# Substitutions in a minibinder against dephospho-CoA kinase

The starting design was an 86-residue helical minibinder aimed at dephospho-CoA kinase from a Clostridiaceae bacterium.

Target sequence: MFVLGITGGIGTGKSTVASILRAAGIPVIDADAIAHELTLSRGETTEKIAQALGGDLLDADGALDRERVASLAFTNKRFLDTLSAIIHEDVIRAMDEKLEQGKRNKTKVMALDVPLPVKRGFLDV

Starting design: SWLENNILRDLTAAAPSPYKALLESEEEEEASEEFRKLARTYTKEQLEFNLEVAEMMRDNTSKPSKKRAYERAIKIVKEVLAEKNQ

The two are predicted to dock like this:
Amino acid sequence: MFVLGITGGIGTGKSTVASILRAAGIPVIDADAIAHELTLSRGETTEKIAQALGGDLLDADGALDRERVASLAFTNKRFLDTLSAIIHEDVIRAMDEKLEQGKRNKTKVMALDVPLPVKRGFLDV
Amino acid sequence: SWLENNILRDLTAAAPSPYKALLESEEEEEASEEFRKLARTYTKEQLEFNLEVAEMMRDNTSKPSKKRAYERAIKIVKEVLAEKNQ
Repeated sequence: MFVLGITGGIGTGKSTVASILRAAGIPVIDADAIAHELTLSRGETTEKIAQALGGDLLDADGALDRERVASLAFTNKRFLDTLSAIIHEDVIRAMDEKLEQGKRNKTKVMALDVPLPVKRGFLDV
Repeated sequence: SWLENNILRDLTAAAPSPYKALLESEEEEEASEEFRKLARTYTKEQLEFNLEVAEMMRDNTSKPSKKRAYERAIKIVKEVLAEKNQ
């Protein structure tokens, strides 16, 4: 399976390149969408956040309490750095899982939408 | 970093604190006063970091109304920082 890296410093999934690839039937793995999804409900990522930064950052359903997290993230660099590190680790894991699923499904080409150039050979960019 | 920028944008999708009043209110003077009261509760270090965040948020939105709200936030944070430097 061939993997395309979408590079250029913009990893929002709104890029013209990502839209063109999807229109051509190429699956695009969106790192930002994964980060969002990991915090929408109770799971491993939200539990790691609660354990590292405090259980009061989750709502009653175990999703990330966005307003409470925002009250800290915009004013505390160390808090934002820790939060980002937890999410980043799980985003990378989720991306690897999607690539493995593509291999099992005999997908010929997939694209990764990440904001920075990937210098590792598995992306061929 | 790219992930920090994207996390902050995701958190703002529903007009999050601390910018909620500036992003949601039609009463600019009241929203600015509410944000100023909040900013005065922050330490100098928190304000310096929030200034960097507000500038990044301004530069990463395409919506003119949001851009203006972040510009007001930047102005207010600079004013509060000046007060704390006296």

The binder's first helix lay across the target, with Trp2, Leu3, Ile7, Leu8 and Leu11 making nonpolar contacts and Asn6 and Asp10 making polar ones. Its second and fourth helices gathered around the target's Phe74. All structures and outcomes here were computed, and none was measured experimentally.

## Trial 1: L11W

L11W gave a far poorer predicted binder than the starting design. The binder's Leu11 had nestled against the target's Arg66, Val69, Ala70 and Phe74. With tryptophan, no reliable binding arrangement emerged, suggesting that the site could not accommodate so large a ring.

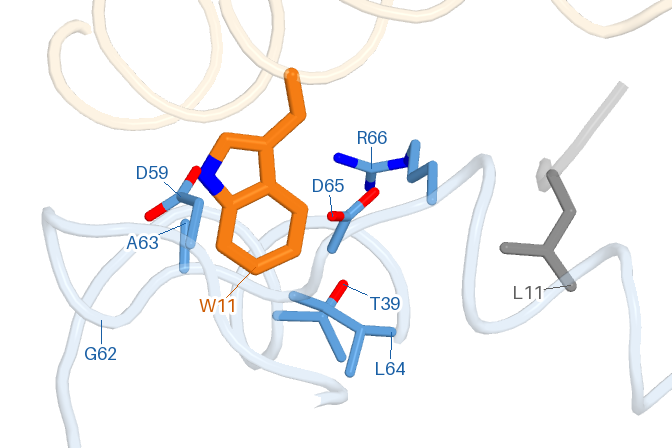
L11W overlaid on the earlier pose near target Thr39, Leu64 and Arg66, with the old side chain gray, the new one orange and target residues blue. Dashes in these pictures mark polar contacts in a single prediction; some don't hold up in repeat predictions, and the text doesn't count them.

## Trial 2: R9L, D10F, L11F

With R9L, D10F and L11F, predicted affinity was much lower, and the binder could not be placed with confidence. Its Arg9 had only grazed the target, but Asp10 had hydrogen-bonded to the target's His36 and formed a salt bridge with Arg66. Phenylalanine can do neither. Crowding at position 11 may also have contributed.

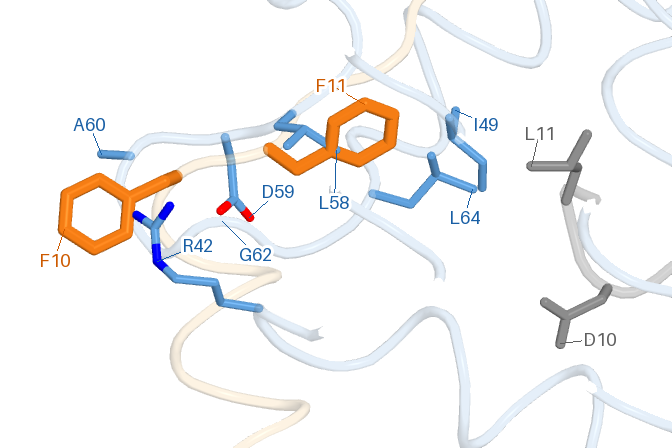
D10F and L11F overlaid on the earlier pose, with target Arg42, Leu58 and Leu64.

## Trial 3: L3R

L3R was expected to reduce affinity sharply. The binder's Leu3 had rested on the target's Ser84, Ile87 and His88, and the variant found no dependable pose. A long, charged side chain probably suited this partly nonpolar patch badly.

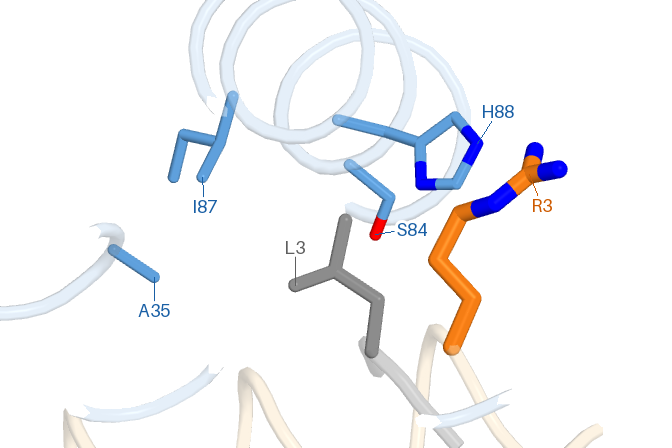
L3R beside target Ser84, Ile87 and His88.

## Trial 4: N6D, Y19L

N6D with Y19L made a much poorer predicted binder, with no convincing complex. The binder's Asn6 had hydrogen-bonded to the target's Asp32, so aspartate may have introduced repulsion. The binder also gave up the Tyr19 ring that had touched the target's Phe74, and either change could have been responsible.

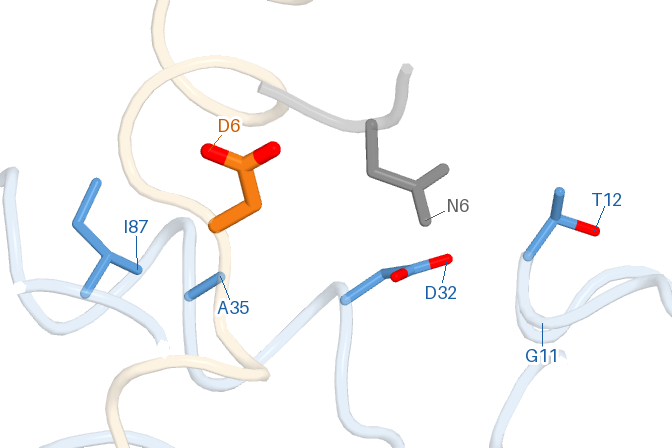
N6D overlaid on the earlier pose, with target Gly11, Thr12 and Asp32.

## Trial 5: L3I

Predicted affinity was higher with L3I, and this variant became the current lead. The binder's Ile3 still met the target's Ser84 and His88 but no longer Ile87, while the binder's Ile7 gained contact with the target's Leu83. Unlike arginine, isoleucine kept the position compact and nonpolar, and its different branching may have let the helix settle better.

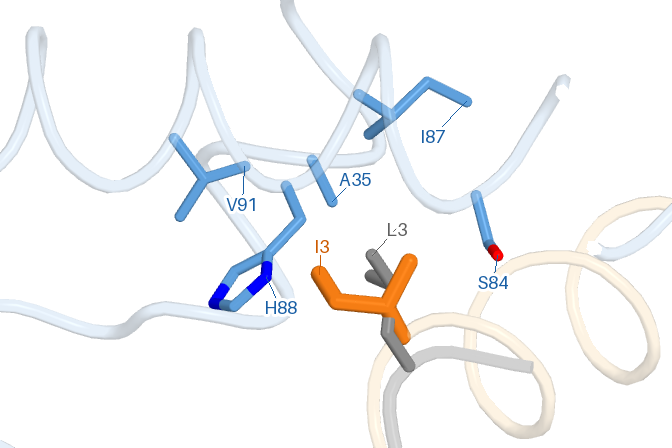
L3I among target Ser84, Ile87 and His88.

## Trial 6: N5L, N6R

N5L and N6R were together expected to enhance affinity, and both were carried forward. The binder's Asn5 had lacked a steady partner, whereas Leu5 reached the target's hydrophobic Ile10 and Val118. Arg6 replaced the hydrogen bond to the target's Asp32 with a salt bridge and leaned on His36.

Nearby, the binder's Trp2 gained the target's Ala35, and its Arg9 hydrogen-bonded to the target's Ile10 backbone, although its Asp10 lost the salt bridge to Arg66. Both substitutions made chemical sense, but their contributions could not be separated.

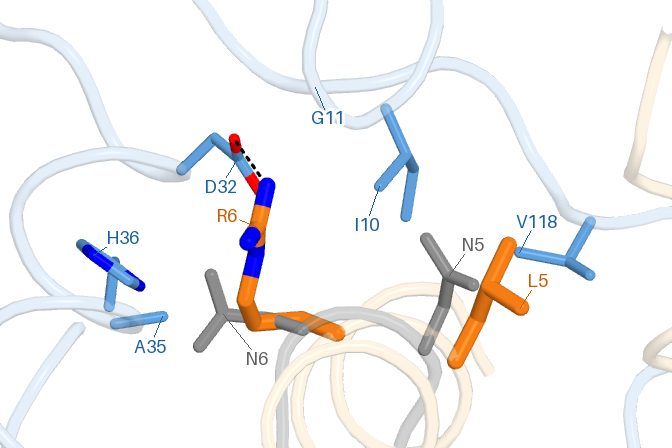
N5L and N6R with target Ile10, Asp32, His36 and Val118.

## Trial 7: S1K, F49A

S1K with F49A left predicted affinity far below that of the current lead. The binder's Phe49 had spread across the target's Phe74, Thr75, Asn76, Lys77, Leu80 and Phe122, while alanine reached only Thr75 and Asn76. The binder's Leu5 and Met56 also lost the target's Val118. Because the binder's Ser1 had made only glancing contact, removing the ring was the likelier cause.

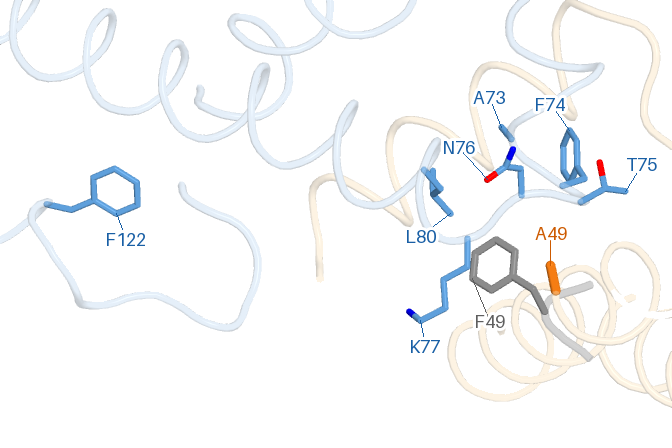
F49A facing target Phe74, Lys77, Leu80 and Phe122.

## Trial 8: P16L

P16L produced a far poorer predicted binder, without a trustworthy pose. The binder's Pro16 had touched the target's Glu67, a contact that hardly explained so large a loss. Proline restricts the backbone, and may have shaped the loop following the first helix.

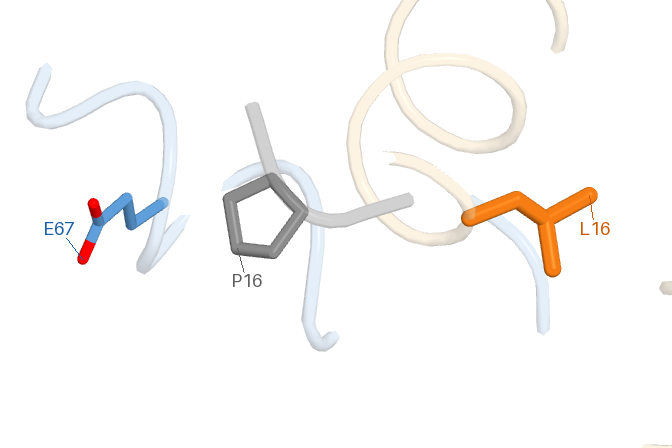
P16L overlaid on the earlier pose near target Glu67.

## Trial 9: A14L

Predicted affinity was essentially unchanged by A14L, so it was not kept. Like the binder's Ala14, leucine lay against the target's Arg66, and its extra bulk found no new partner.

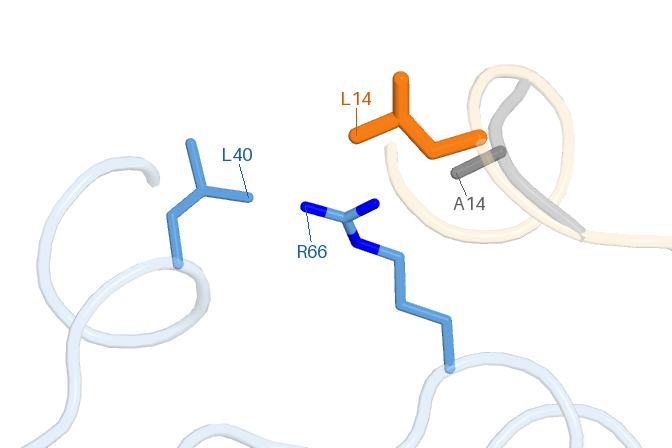
A14L beside target Leu40 and Arg66.

## Trial 10: L5I, D10N, E55S

The combination of L5I, D10N and E55S was expected to reduce affinity greatly. The binder shifted, and Ile5 failed to retain leucine's contacts with the target's Ile10 and Val118. Asn10 exchanged the hydrogen bond to the target's His36 for a backbone one with Arg66, and Ser55 lost glutamate's salt bridge to the target's Arg120. With all these sites disturbed, no single substitution could be blamed.

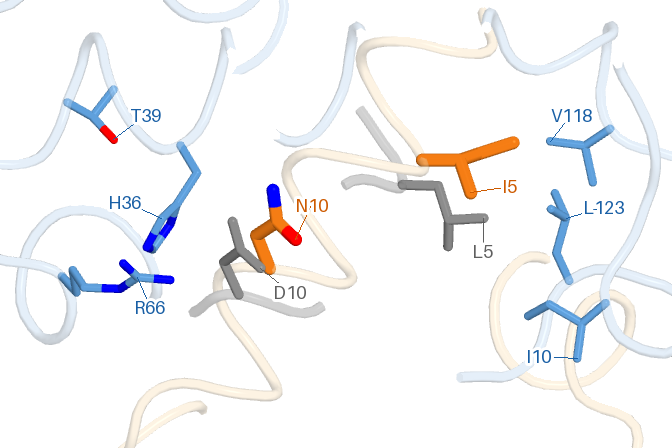
L5I and D10N with target Ile10, His36, Arg66 and Val118.

## Trial 11: R6H, R9M, N50Y

R6H, R9M and N50Y yielded much lower predicted affinity. The binder's His6 offered the target's Asp32 a hydrogen bond in place of a salt bridge. Met9 and Tyr50 still touched the target's Ile10 and Phe74, respectively, but lost the hydrogen bonds to those residues' backbones. The binder's Trp2 also slipped off the target's Asp32 and Ala35. Nonpolar contact apparently did not compensate for the lost polar interactions.

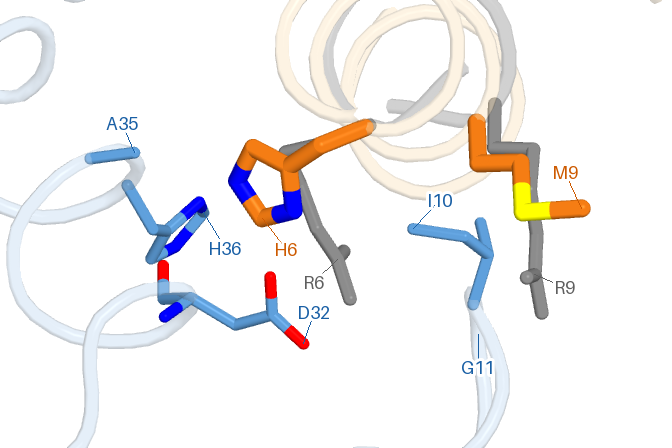
R6H and R9M with target Ile10, Asp32 and His36.

## Trial 12: T12E, Y19M, E28N

T12E, Y19M and E28N gave a better predicted binder, which became the current lead. The binder's Met19 took over tyrosine's contact with the target's Phe74, Glu12 only brushed that ring, as threonine had, and position 28 still had no steady partner.

Elsewhere, the binder's Asp10 gained packing against the target's His36 and a backbone hydrogen bond with Arg66, while its Leu11 lost Phe74. These rearrangements did not clearly explain the improvement or single out a substitution.

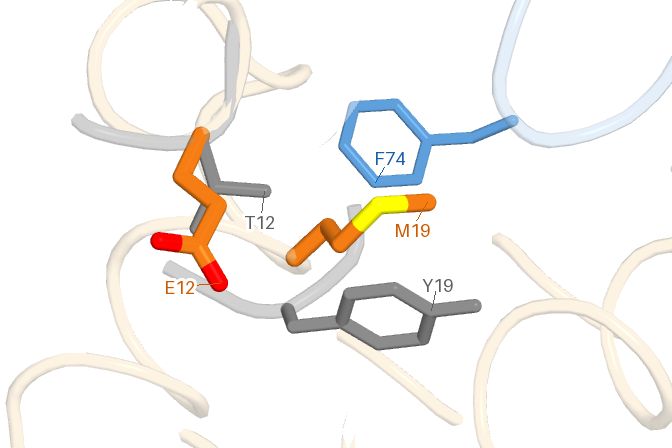
T12E and Y19M around target Phe74.

## Trial 13: E26D, K37E, F49H

E26D, K37E and F49H left predicted affinity about level, and none was retained. Binder positions 26 and 37 made no lasting target contact. His49 lost the target's Phe74 and Phe122 but kept Thr75, Asn76, Lys77 and Leu80, and hydrogen-bonded to the Ala73 backbone. Unlike alanine, it preserved a ring, and the new bond may have offset the lost packing.

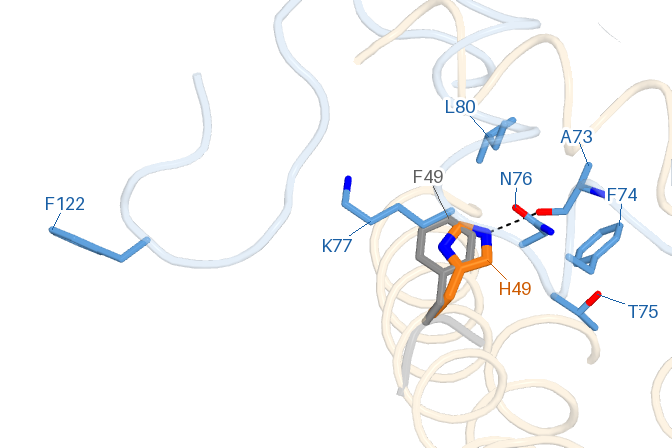
F49H with target Ala73, Lys77 and Leu80.

## Trial 14: L8A, M19K

Predicted affinity was far lower with L8A and M19K, and no credible pose remained. The binder's Leu8 had filled the space by the target's Ala73, Phe74 and Leu80. Alanine probably left a gap there, while lysine would have put a charge near Phe74. Either could have disrupted this hydrophobic cluster.

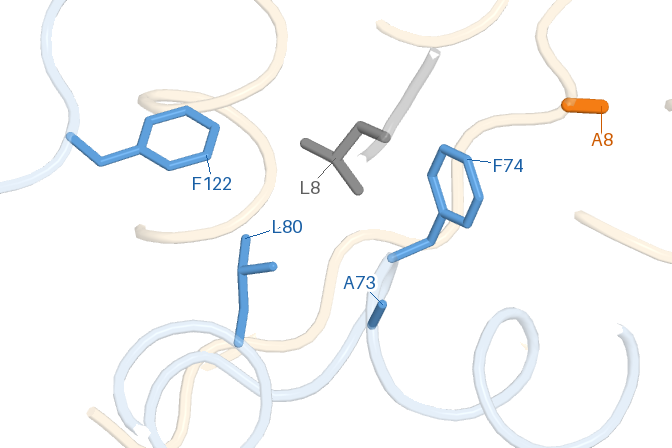
L8A overlaid on the earlier pose, with target Ala73, Phe74 and Leu80.

## Trial 15: K20R, F49H

K20R with F49H was a comparable predicted binder, so the current lead stood. Neither lysine nor arginine at binder position 20 engaged the target steadily. His49 again traded the target's Phe74 and Phe122 for a hydrogen bond to the Ala73 backbone.

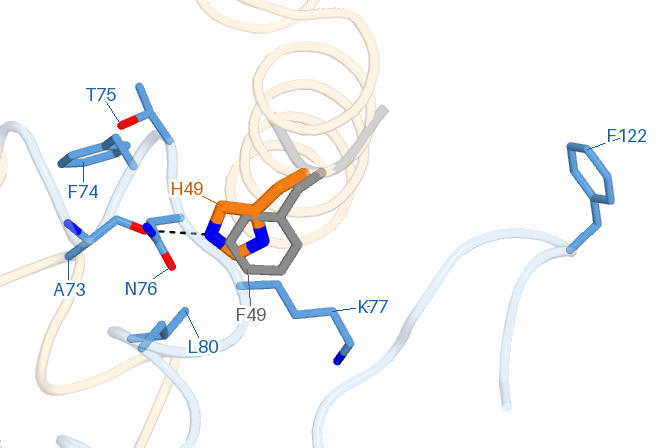
F49H near target Ala73, Phe74 and Phe122.

## Trial 16: A13P, E26D, F49H

A13P, E26D and F49H were expected to leave affinity much the same, and were not adopted. Binder positions 13 and 26 had no steady target partners. His49 hydrogen-bonded to the target's Ala73 backbone and this time also kept Phe74, again suggesting that histidine was tolerated without offering an advantage.

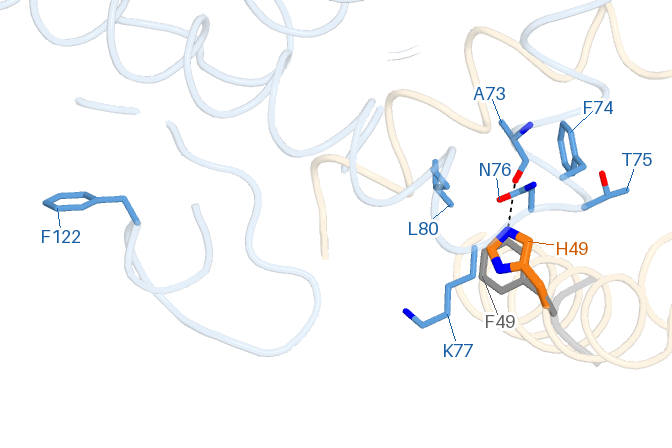
F49H with target Ala73, Phe74 and Leu80.

## What the predictions favored

The best design came from trial 12 and carried L3I, N5L, N6R, T12E, Y19M and E28N. It was a far better predicted binder than the starting design, with a confidently modelled interface.

Final design: SWIELRILRDLEAAAPSPMKALLESEENEEASEEFRKLARTYTKEQLEFNLEVAEMMRDNTSKPSKKRAYERAIKIVKEVLAEKNQ

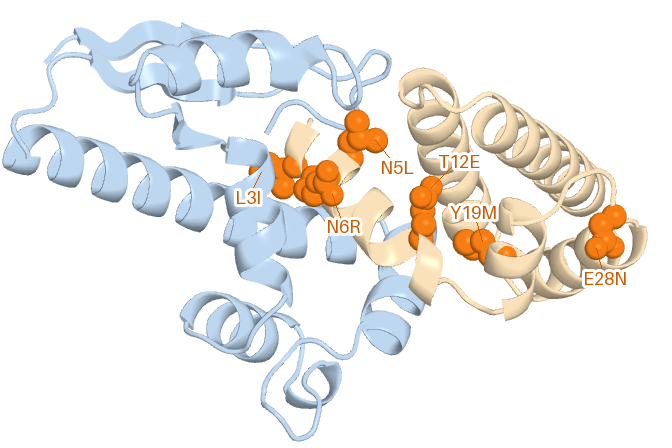
The final complex, with the target pale blue, the binder pale orange and the substituted side chains as orange spheres.

The predictions favored aliphatic side chains along the binder's first helix: isoleucine at 3 against the target's Ser84 and His88, leucine at 5 against Ile10 and Val118, and leucines at 8 and 11 in the region around Phe74. The Phe74 patch also accepted methionine at binder position 19 and a ring, phenylalanine or histidine, at 49.

The preferred polar partners were the binder's Arg6 for the target's Asp32, Asp10 for His36, and Asn50 for the Phe74 backbone. Several of these preferences rested on combined substitutions and remained tentative, while the binder's Trp2 and Ile7 sat in the interface but were never varied.

The clearest changes to avoid in the binder were arginine at 3, tryptophan at 11 and leucine in place of Pro16. Combined trials also argued against an acid at 6, lysine at 19, and trimming 8 or 49 to alanine.